The starting design is a 117-residue nanobody that sits against a largely helical face of its target, a small ribosomal subunit protein uS7 domain-containing protein.

Target sequence: MEFVEEAFKIIEKKTKENPIKVFVKAIENAAPREEVVSIEYGGARYPKAVECAPQRRIDLALRYFVQGAYHSCFNKKKSFAESLAEEIINAYNLNKNSFAITKKLELERQADSAR

Starting nanobody: DVQLVESGGGVVQPGGSLRLSCVASGYTFGLAFMGWYRQAPGKEREKVAHIGDDGTILYADSAKGRFTISRDESKNTVYLQMNSLRPEDTAAYYCRAISVRRLRFYWGQGTLVTVSS

The predicted pose of the binder on its target:
């Protein structure tokens, strides 16, 4: 069984909701709208806020879910699937314990500063 | 569609060193974590060392202080430098990667490490 299928079963058990609905909402909550890139001007590099493309927003959210789950379960008895489910549920609820929510907010603050 | 190929295993004396390599090929876009597991005969596969696309490095307790994981992003290659090898390190060593877009693990076929006199 792939870890995604196991994580969705855990989400359904814990939330009593459709795990696909929970997952999609978690992505929407965690997907940053802007990020910082480096631009060259006059021989120097400067940070600049740019809008994230829709596919990249989704990719970043998924990446943060994976990173958060990985950190949570390494050297522990908790499985990666359990950790991923918890991360998704926390993001779904806009819980500050979500690694992904925290990273999204950090990126958007950095983009605000580079405006 | 992602293939992982390990190399660098072999036979070495206790106290010796080996460097394992894992080359990722195919659709390597979005690999978030790569790392090493090992499985000794009759035992469960266990974590060894992992490196993330965010620069995070994680070591199992058994590897801390003796093993070093590193990555060459330009070659999609992850290395495991194993020093001060002990007979207990004898195992098949497997590379694993996790794809963000596919949300699945990919495994290599393994490379054998034997530490013995």
């Amino acid at each position: 069984m792939e870890f995604v299928e196991e994580a969705f079963k855990i989400i359904e058990k814990k939330t009593k909701e459709n795990p696909i609905k929970v997952f999609v909402k978690a992505i929407e909550n965690a997907a940053p709208r802007e990020e910082v890139v480096s631009i060259e001007y006059g021989g120097a590099r400067y940070p600049k806020a740019v809008e994230c493309a829709p596919q990249r927003r989704i990719d970043l959210a998924l990446r943060y879910f994976v990173q958060g789950a990985y950190h949570s379960c390494f050297n522990k008895k908790k499985s990666f699937a359990e950790s991923l489910a918890e991360e998704i549920i926390n993001a779904y609820n806009l819980n500050k314990n979500s690694f992904a929510i925290t990273k999204k907010l950090e990126l958007e603050r950095q983009a605000d500063s580079a405006r | 569609d992602v293939q992982l190929v390990e190399s660098g295993g072999g036979v070495v004396q206790p106290g010796g060193s080996l460097r394992l390599s894992c080359v990722a090929s195919g659709y390597t876009f979005g690999l978030a974590f790569m790392g090493w597991y090992r499985q000794a005969p009759g035992k469960e596969r266990e974590k060894v060392a992992h490196i993330g696309d965010d620069g995070t490095i994680l070591y199992a307790d058994s590897a801390k202080g003796r093993f070093t994981i590193s990555r060459d992003e330009s070659k999609n290659t992850v290395y495991l430098q194993m020093n001060s090898l002990r007979p207990e390190d004898t195992a098949a060593y497997y590379c694993r990667a996790i794809s963000v877009r596919r949300l699945r693990f990919y495994w290599g076929q393994g490379t054998l490490v034997t530490v013995s006199s």

Numbering runs sequentially along each chain, without an antibody scheme. The binder's CDR2 reaches the target's Tyr70, His71 and Phe74, with CDR1 alongside at Gln67 and Tyr70. CDR3 covers a nonpolar patch that includes the target's Phe3, Leu62, Val66 and Phe80.

All structures and changes in binding here are predicted, not measured. Each variant carries substitutions in the parent, meaning the best binder design so far.

## Arg104 to Gly

Is the Arg104 to Gly variant predicted to be the better binder? No, it is predicted worse. This CDR3 arginine only grazes the target's Glu2 and Phe3, yet with glycine the binder cannot be placed reliably. Added loop flexibility may be responsible.

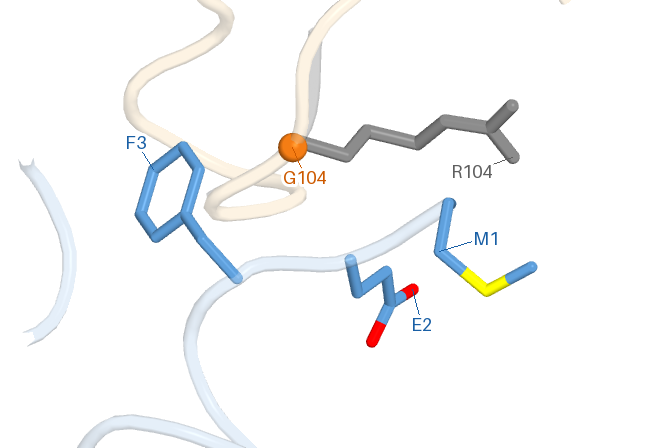
Arg104 to Gly, with the old side chain gray, the new residue orange, and target Met1, Glu2 and Phe3 blue. Dashes in these pictures mark polar contacts in a single prediction; the discussion ignores those that don't recur across predictions.

## Tyr59 to Trp

Does Tyr59 to Trp enhance predicted affinity over the parent? No, it is comparable, and tyrosine stays. Both residues hydrogen-bond to the target's Asn75 through the CDR2 backbone, which probably makes the side chain secondary.

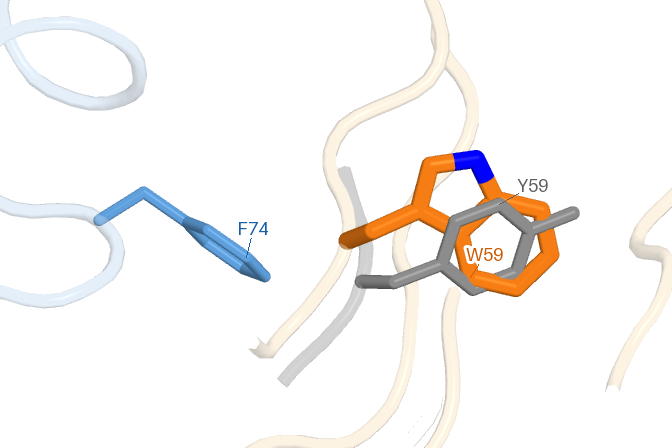
Tyr59 to Trp beside target Phe74.

## His50 to Met, Phe105 to Asp

How do His50 to Met and Phe105 to Asp together affect the bound state? It is predicted to be stabilised, and this variant becomes the parent. In CDR2, methionine gives up histidine's hydrogen bond to target Tyr70 but still lies against that ring and Phe74, suitable neighbours for a flexible nonpolar chain. In CDR3, aspartate keeps contact with target Phe3 and loses Phe80. Neither substitution can be credited alone.

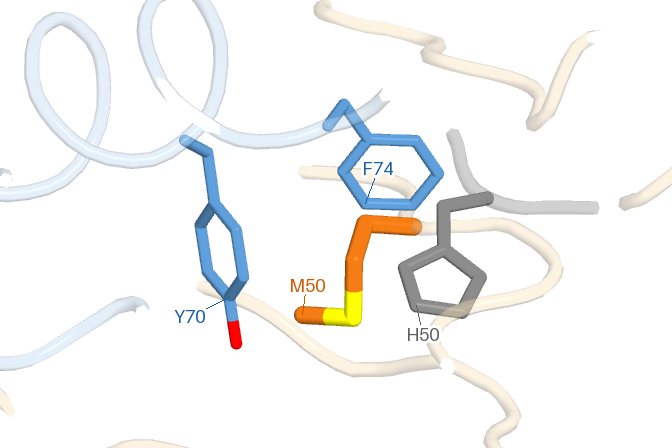
His50 to Met beside target Tyr70 and Phe74.

## Thr56 to Val

What's the binding verdict on Thr56 to Val? Unfavorable, with weaker binding predicted. Replacing a hydroxyl with a methyl in CDR2 trades a hydrogen bond to target Gln67 for packing against His71. The binder's Asp61 also loses its hold on target Asn75, so the cost may be shared among polar contacts.

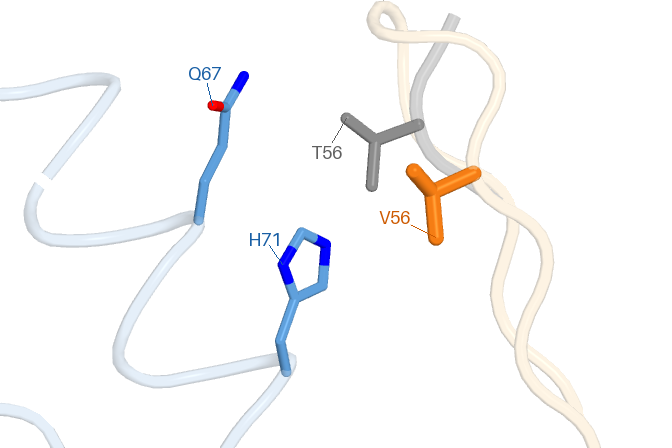
Thr56 to Val near target Gln67 and His71.

## Arg101 to Ser

Is the Arg101 to Ser variant expected to bind better? No, about the same, so arginine stays. Its salt bridge from CDR3 to target Asp59 disappears, and serine finds no lasting partner. The bridge apparently adds little, as often happens when water competes for charged groups.

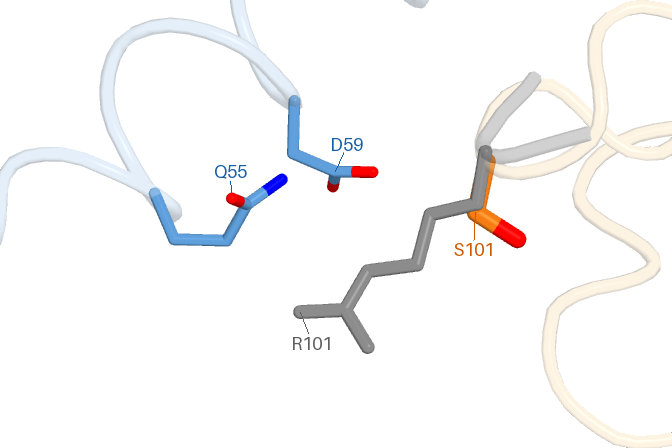
Arg101 to Ser near target Gln55 and Asp59.

## Leu58 to Phe

Does Leu58 to Phe raise computed affinity? Yes, and it joins Met50 and Asp105 in the new parent. Both side chains reach from CDR2 to the target's Tyr70, His71 and Phe74, but a flat aromatic ring plausibly fits this cluster of rings better. The binder's Lys47 also gains contact with target Tyr70, although binder Thr56 loses its hydrogen bond to target Gln67.

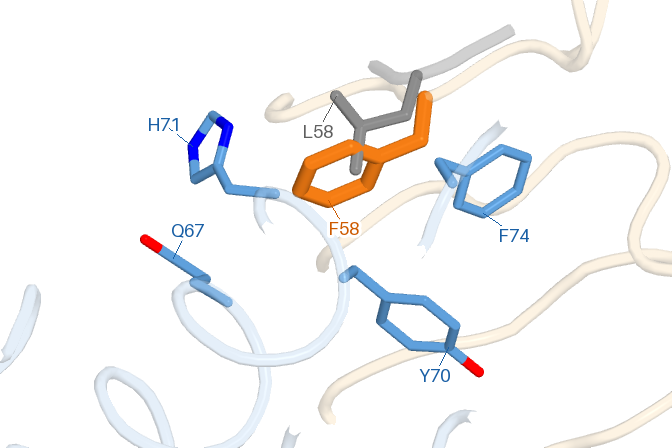
Leu58 to Phe with target Gln67, Tyr70, His71 and Phe74.

## Phe58 to Met

What does Phe58 to Met do to the modelled bound state? It destabilises it greatly. Methionine touches the same target rings, but the binder's framework residues Tyr37 and Lys47 lose their contacts with target Tyr70. A flexible chain seems a poor replacement for a rigid face.

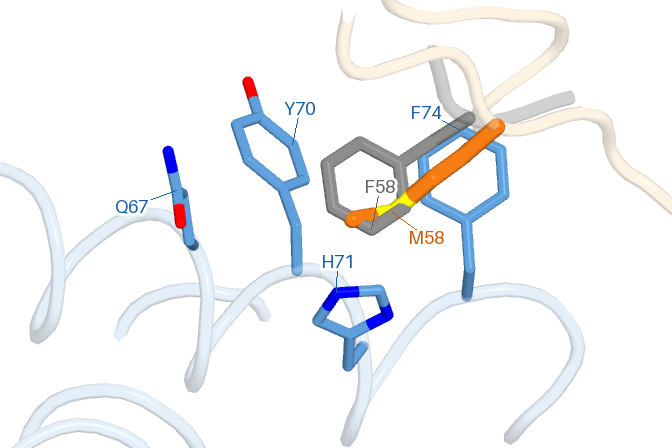
Phe58 to Met with target Gln67, Tyr70, His71 and Phe74.

## Phe58 to Leu, Tyr59 to Ile

What's the verdict on Phe58 to Leu combined with Tyr59 to Ile? Unfavorable: predicted binding weakens. Leucine keeps target Tyr70 and Phe74 but misses His71, while isoleucine preserves the backbone hydrogen bond to target Asn75. The earlier comparison of leucine with phenylalanine points to position 58, though isoleucine may contribute.

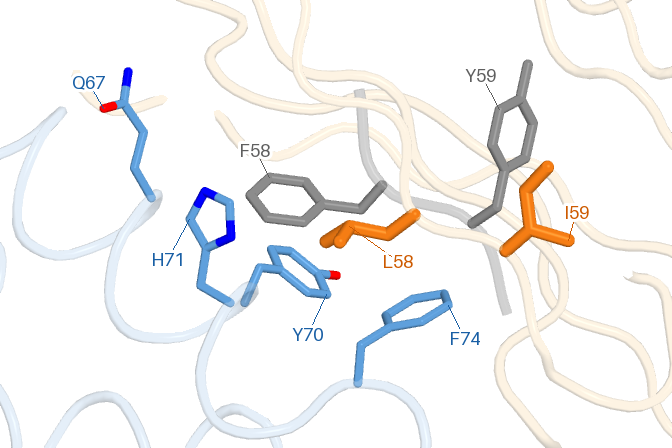
Phe58 to Leu and Tyr59 to Ile with target Gln67, Tyr70, His71 and Phe74.

## Phe58 to Gly

Is Phe58 to Gly predicted to make a better binder? No, a far worse one. Without a side chain, the position hardly reaches target Tyr70 and Phe74, and the binder's Tyr37 and Arg96 lose their hydrogen bonds to that tyrosine. Packing here may support the surrounding polar contacts.

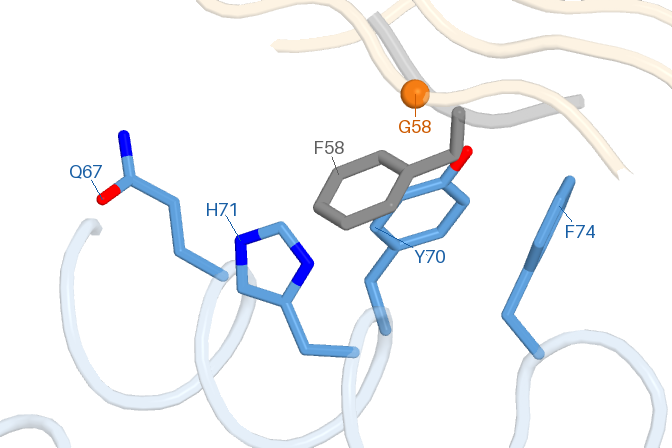
Phe58 to Gly with target Gln67, Tyr70, His71 and Phe74.

## Ile98 to Tyr

Does Ile98 to Tyr enhance predicted affinity? No, it is sharply diminished. In the parent, this CDR3 isoleucine rests against target Phe3 and Tyr70. With tyrosine, no dependable binding arrangement emerges, suggesting that the ring is too bulky for the space.

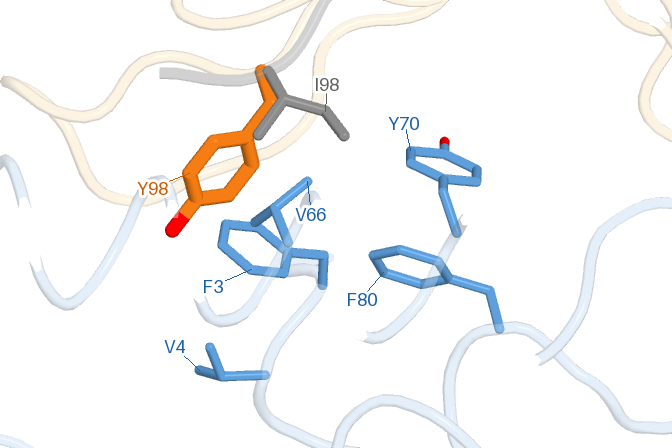
Ile98 to Tyr, laid onto the parent's pose, with target Phe3, Val4, Val66, Tyr70 and Phe80.

## Phe58 to Ile

How would you characterise the impact of Phe58 to Ile? The modelled complex is strongly destabilised. Isoleucine still meets target Tyr70, His71 and Phe74, but, as with methionine, the binder's Tyr37 and Lys47 disengage from target Tyr70. Shape appears to matter beyond hydrophobicity.

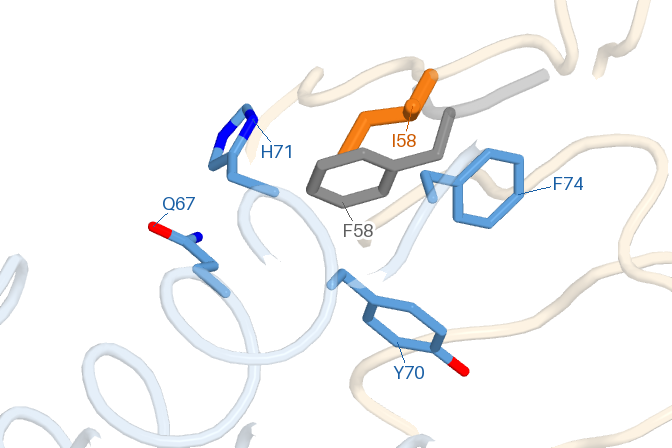
Phe58 to Ile with target Gln67, Tyr70, His71 and Phe74.

## Arg101 to Leu

What's the binding verdict on Arg101 to Leu? Unfavorable, with much weaker binding predicted. In this parent arginine only brushes target Gln55 and Asp59, and leucine does likewise, so the contacts do not explain the drop. Since serine is tolerated in an earlier parent, this position may prefer a polar residue.

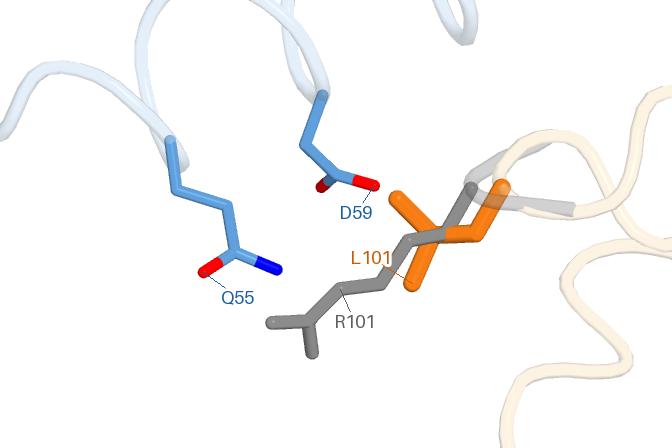
Arg101 to Leu near target Gln55 and Asp59.

## Asp53 to Gln

Is the Asp53 to Gln variant predicted to outdo the parent? No, they are comparable, and aspartate stays. A salt bridge from CDR2 to target Arg63 becomes a hydrogen bond, while binder Thr56 replaces Asp54 in bonding to target Gln67. A neutral polar partner seems sufficient for this arginine.

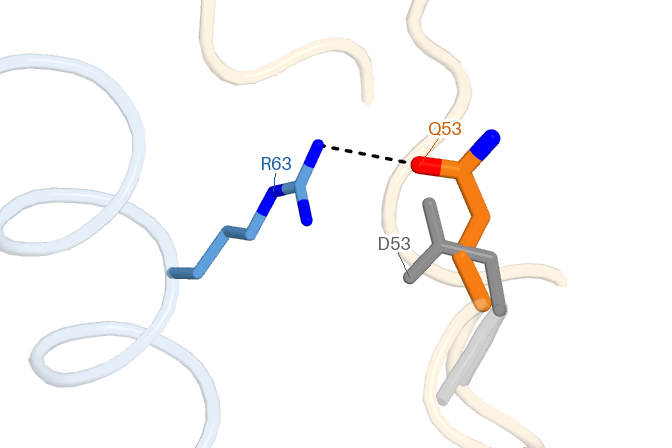
Asp53 to Gln beside target Arg63.

## Ile98 to Phe

Does Ile98 to Phe improve computed affinity? No, it falls steeply. Isoleucine's fit against target Phe3 and Tyr70 again gives way to an uncertain placement of the binder. Phenylalanine lacks tyrosine's hydroxyl, so the ring's size or shape is the likelier shared problem.

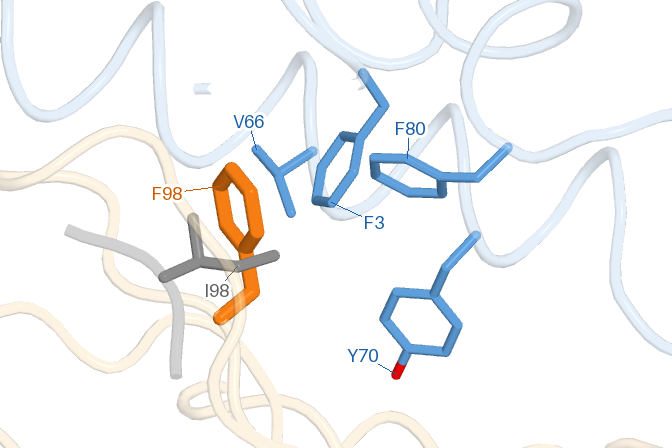
Ile98 to Phe with target Phe3, Val66, Tyr70 and Phe80.

## Leu103 to Gly

How does Leu103 to Gly affect the bound state? It is predicted to be destabilised. Leucine extends from CDR3 to target Phe23 and Leu62, whereas glycine merely skims target Glu2, Phe3 and Val4. Lost hydrophobic packing is the likely cost.

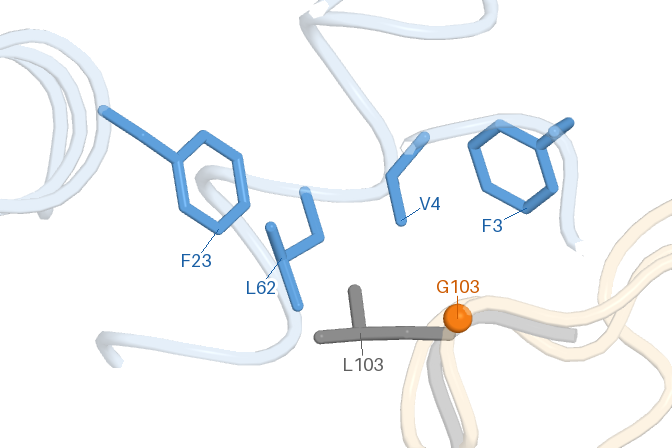
Leu103 to Gly with target Phe3, Val4, Phe23 and Leu62.

## Leu103 to Phe, Asp105 to Asn

What's the verdict on Leu103 to Phe together with Asp105 to Asn? Unfavorable: weaker binding is expected. Phenylalanine keeps target Phe23 but exchanges Leu62 for Val4, and asparagine touches target Phe3 as aspartate does. The altered packing, the lost charge or both could be responsible.

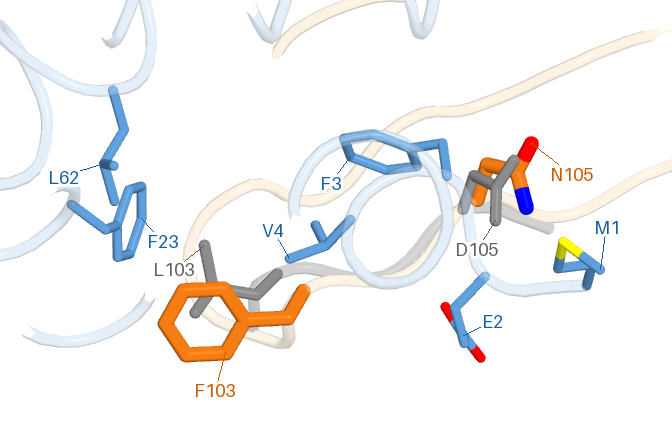
Leu103 to Phe and Asp105 to Asn with target residues including Phe3, Val4, Phe23 and Leu62.

## Phe58 to Trp, Val100 to Asp

Is a variant with Phe58 to Trp and Val100 to Asp predicted to bind better? No, far worse, and its position on the target is uncertain. Tryptophan may crowd the rings that phenylalanine fits. Aspartate puts a charge where CDR3's valine lies against target Leu62 and Arg63. The two effects cannot be separated.

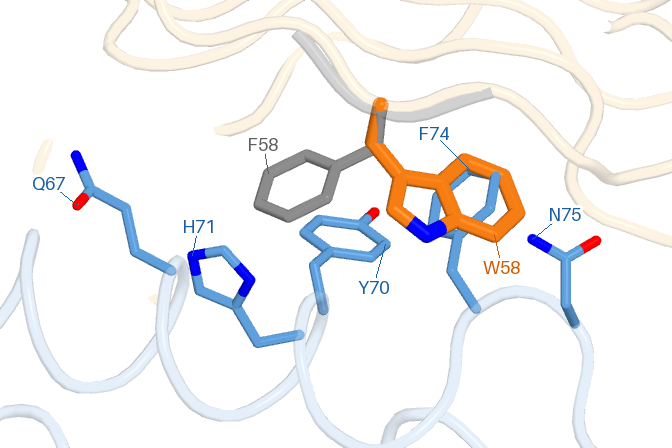
Phe58 to Trp, laid onto the parent's pose, with target Gln67, Tyr70, His71, Phe74 and Asn75.

## Phe58 to Thr

Does Phe58 to Thr enhance predicted affinity over the parent? No, it is greatly diminished, and no convincing complex emerges. Small, polar threonine probably cannot cover target Tyr70, His71 and Phe74 as phenylalanine does.

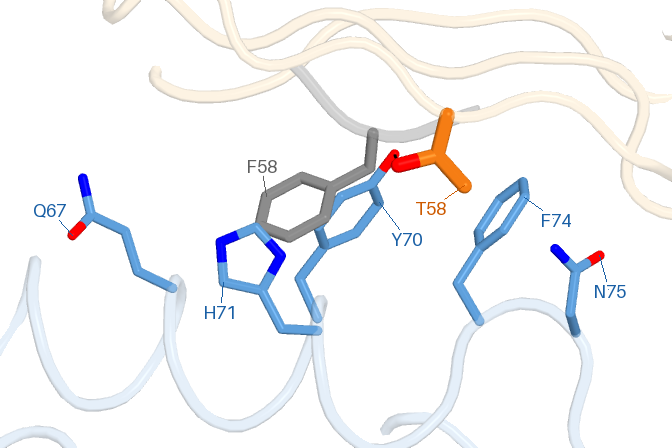
Phe58 to Thr with target Gln67, Tyr70, His71, Phe74 and Asn75.

## What this target wants

The best design overall carries His50 to Met, Leu58 to Phe and Phe105 to Asp. It is predicted to bind far better than the starting nanobody, with a confidently modelled interface.

Final sequence: DVQLVESGGGVVQPGGSLRLSCVASGYTFGLAFMGWYRQAPGKEREKVAMIGDDGTIFYADSAKGRFTISRDESKNTVYLQMNSLRPEDTAAYYCRAISVRRLRDYWGQGTLVTVSS

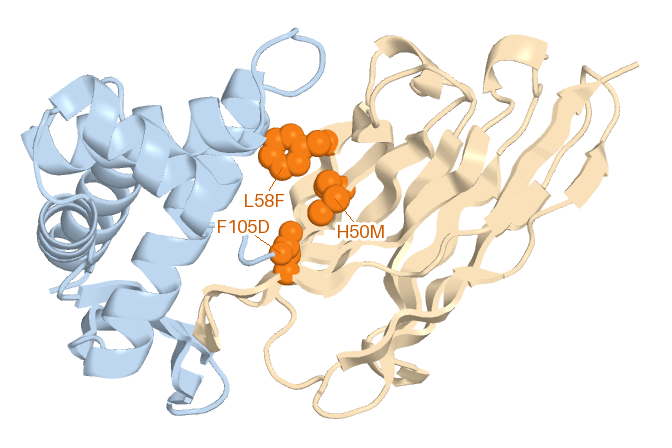
The whole final complex, with the target pale blue, the binder pale orange and the side chains that differ from the start as orange spheres.

The predictions favor phenylalanine at binder position 58, facing the target's Tyr70, His71 and Phe74. The binder's Met50 and Lys47 add packing there, while its Tyr37 and Arg96 hydrogen-bond to target Tyr70. Met50 and Asp105 are supported only as a pair. In CDR3, the favored design uses aliphatic side chains: Ile98 against target Phe3 and Tyr70, Val100 against target Leu62 and Arg63, and Leu103 against target Phe23 and Leu62.

The binder has more freedom at positions 53, 59 and 101, where glutamine, tryptophan and serine, respectively, leave predicted binding about the same. The predictions argue against aromatic rings at 98, glycine at 103 or 104, valine at 56, leucine at 101, and small or aliphatic replacements for the ring at 58.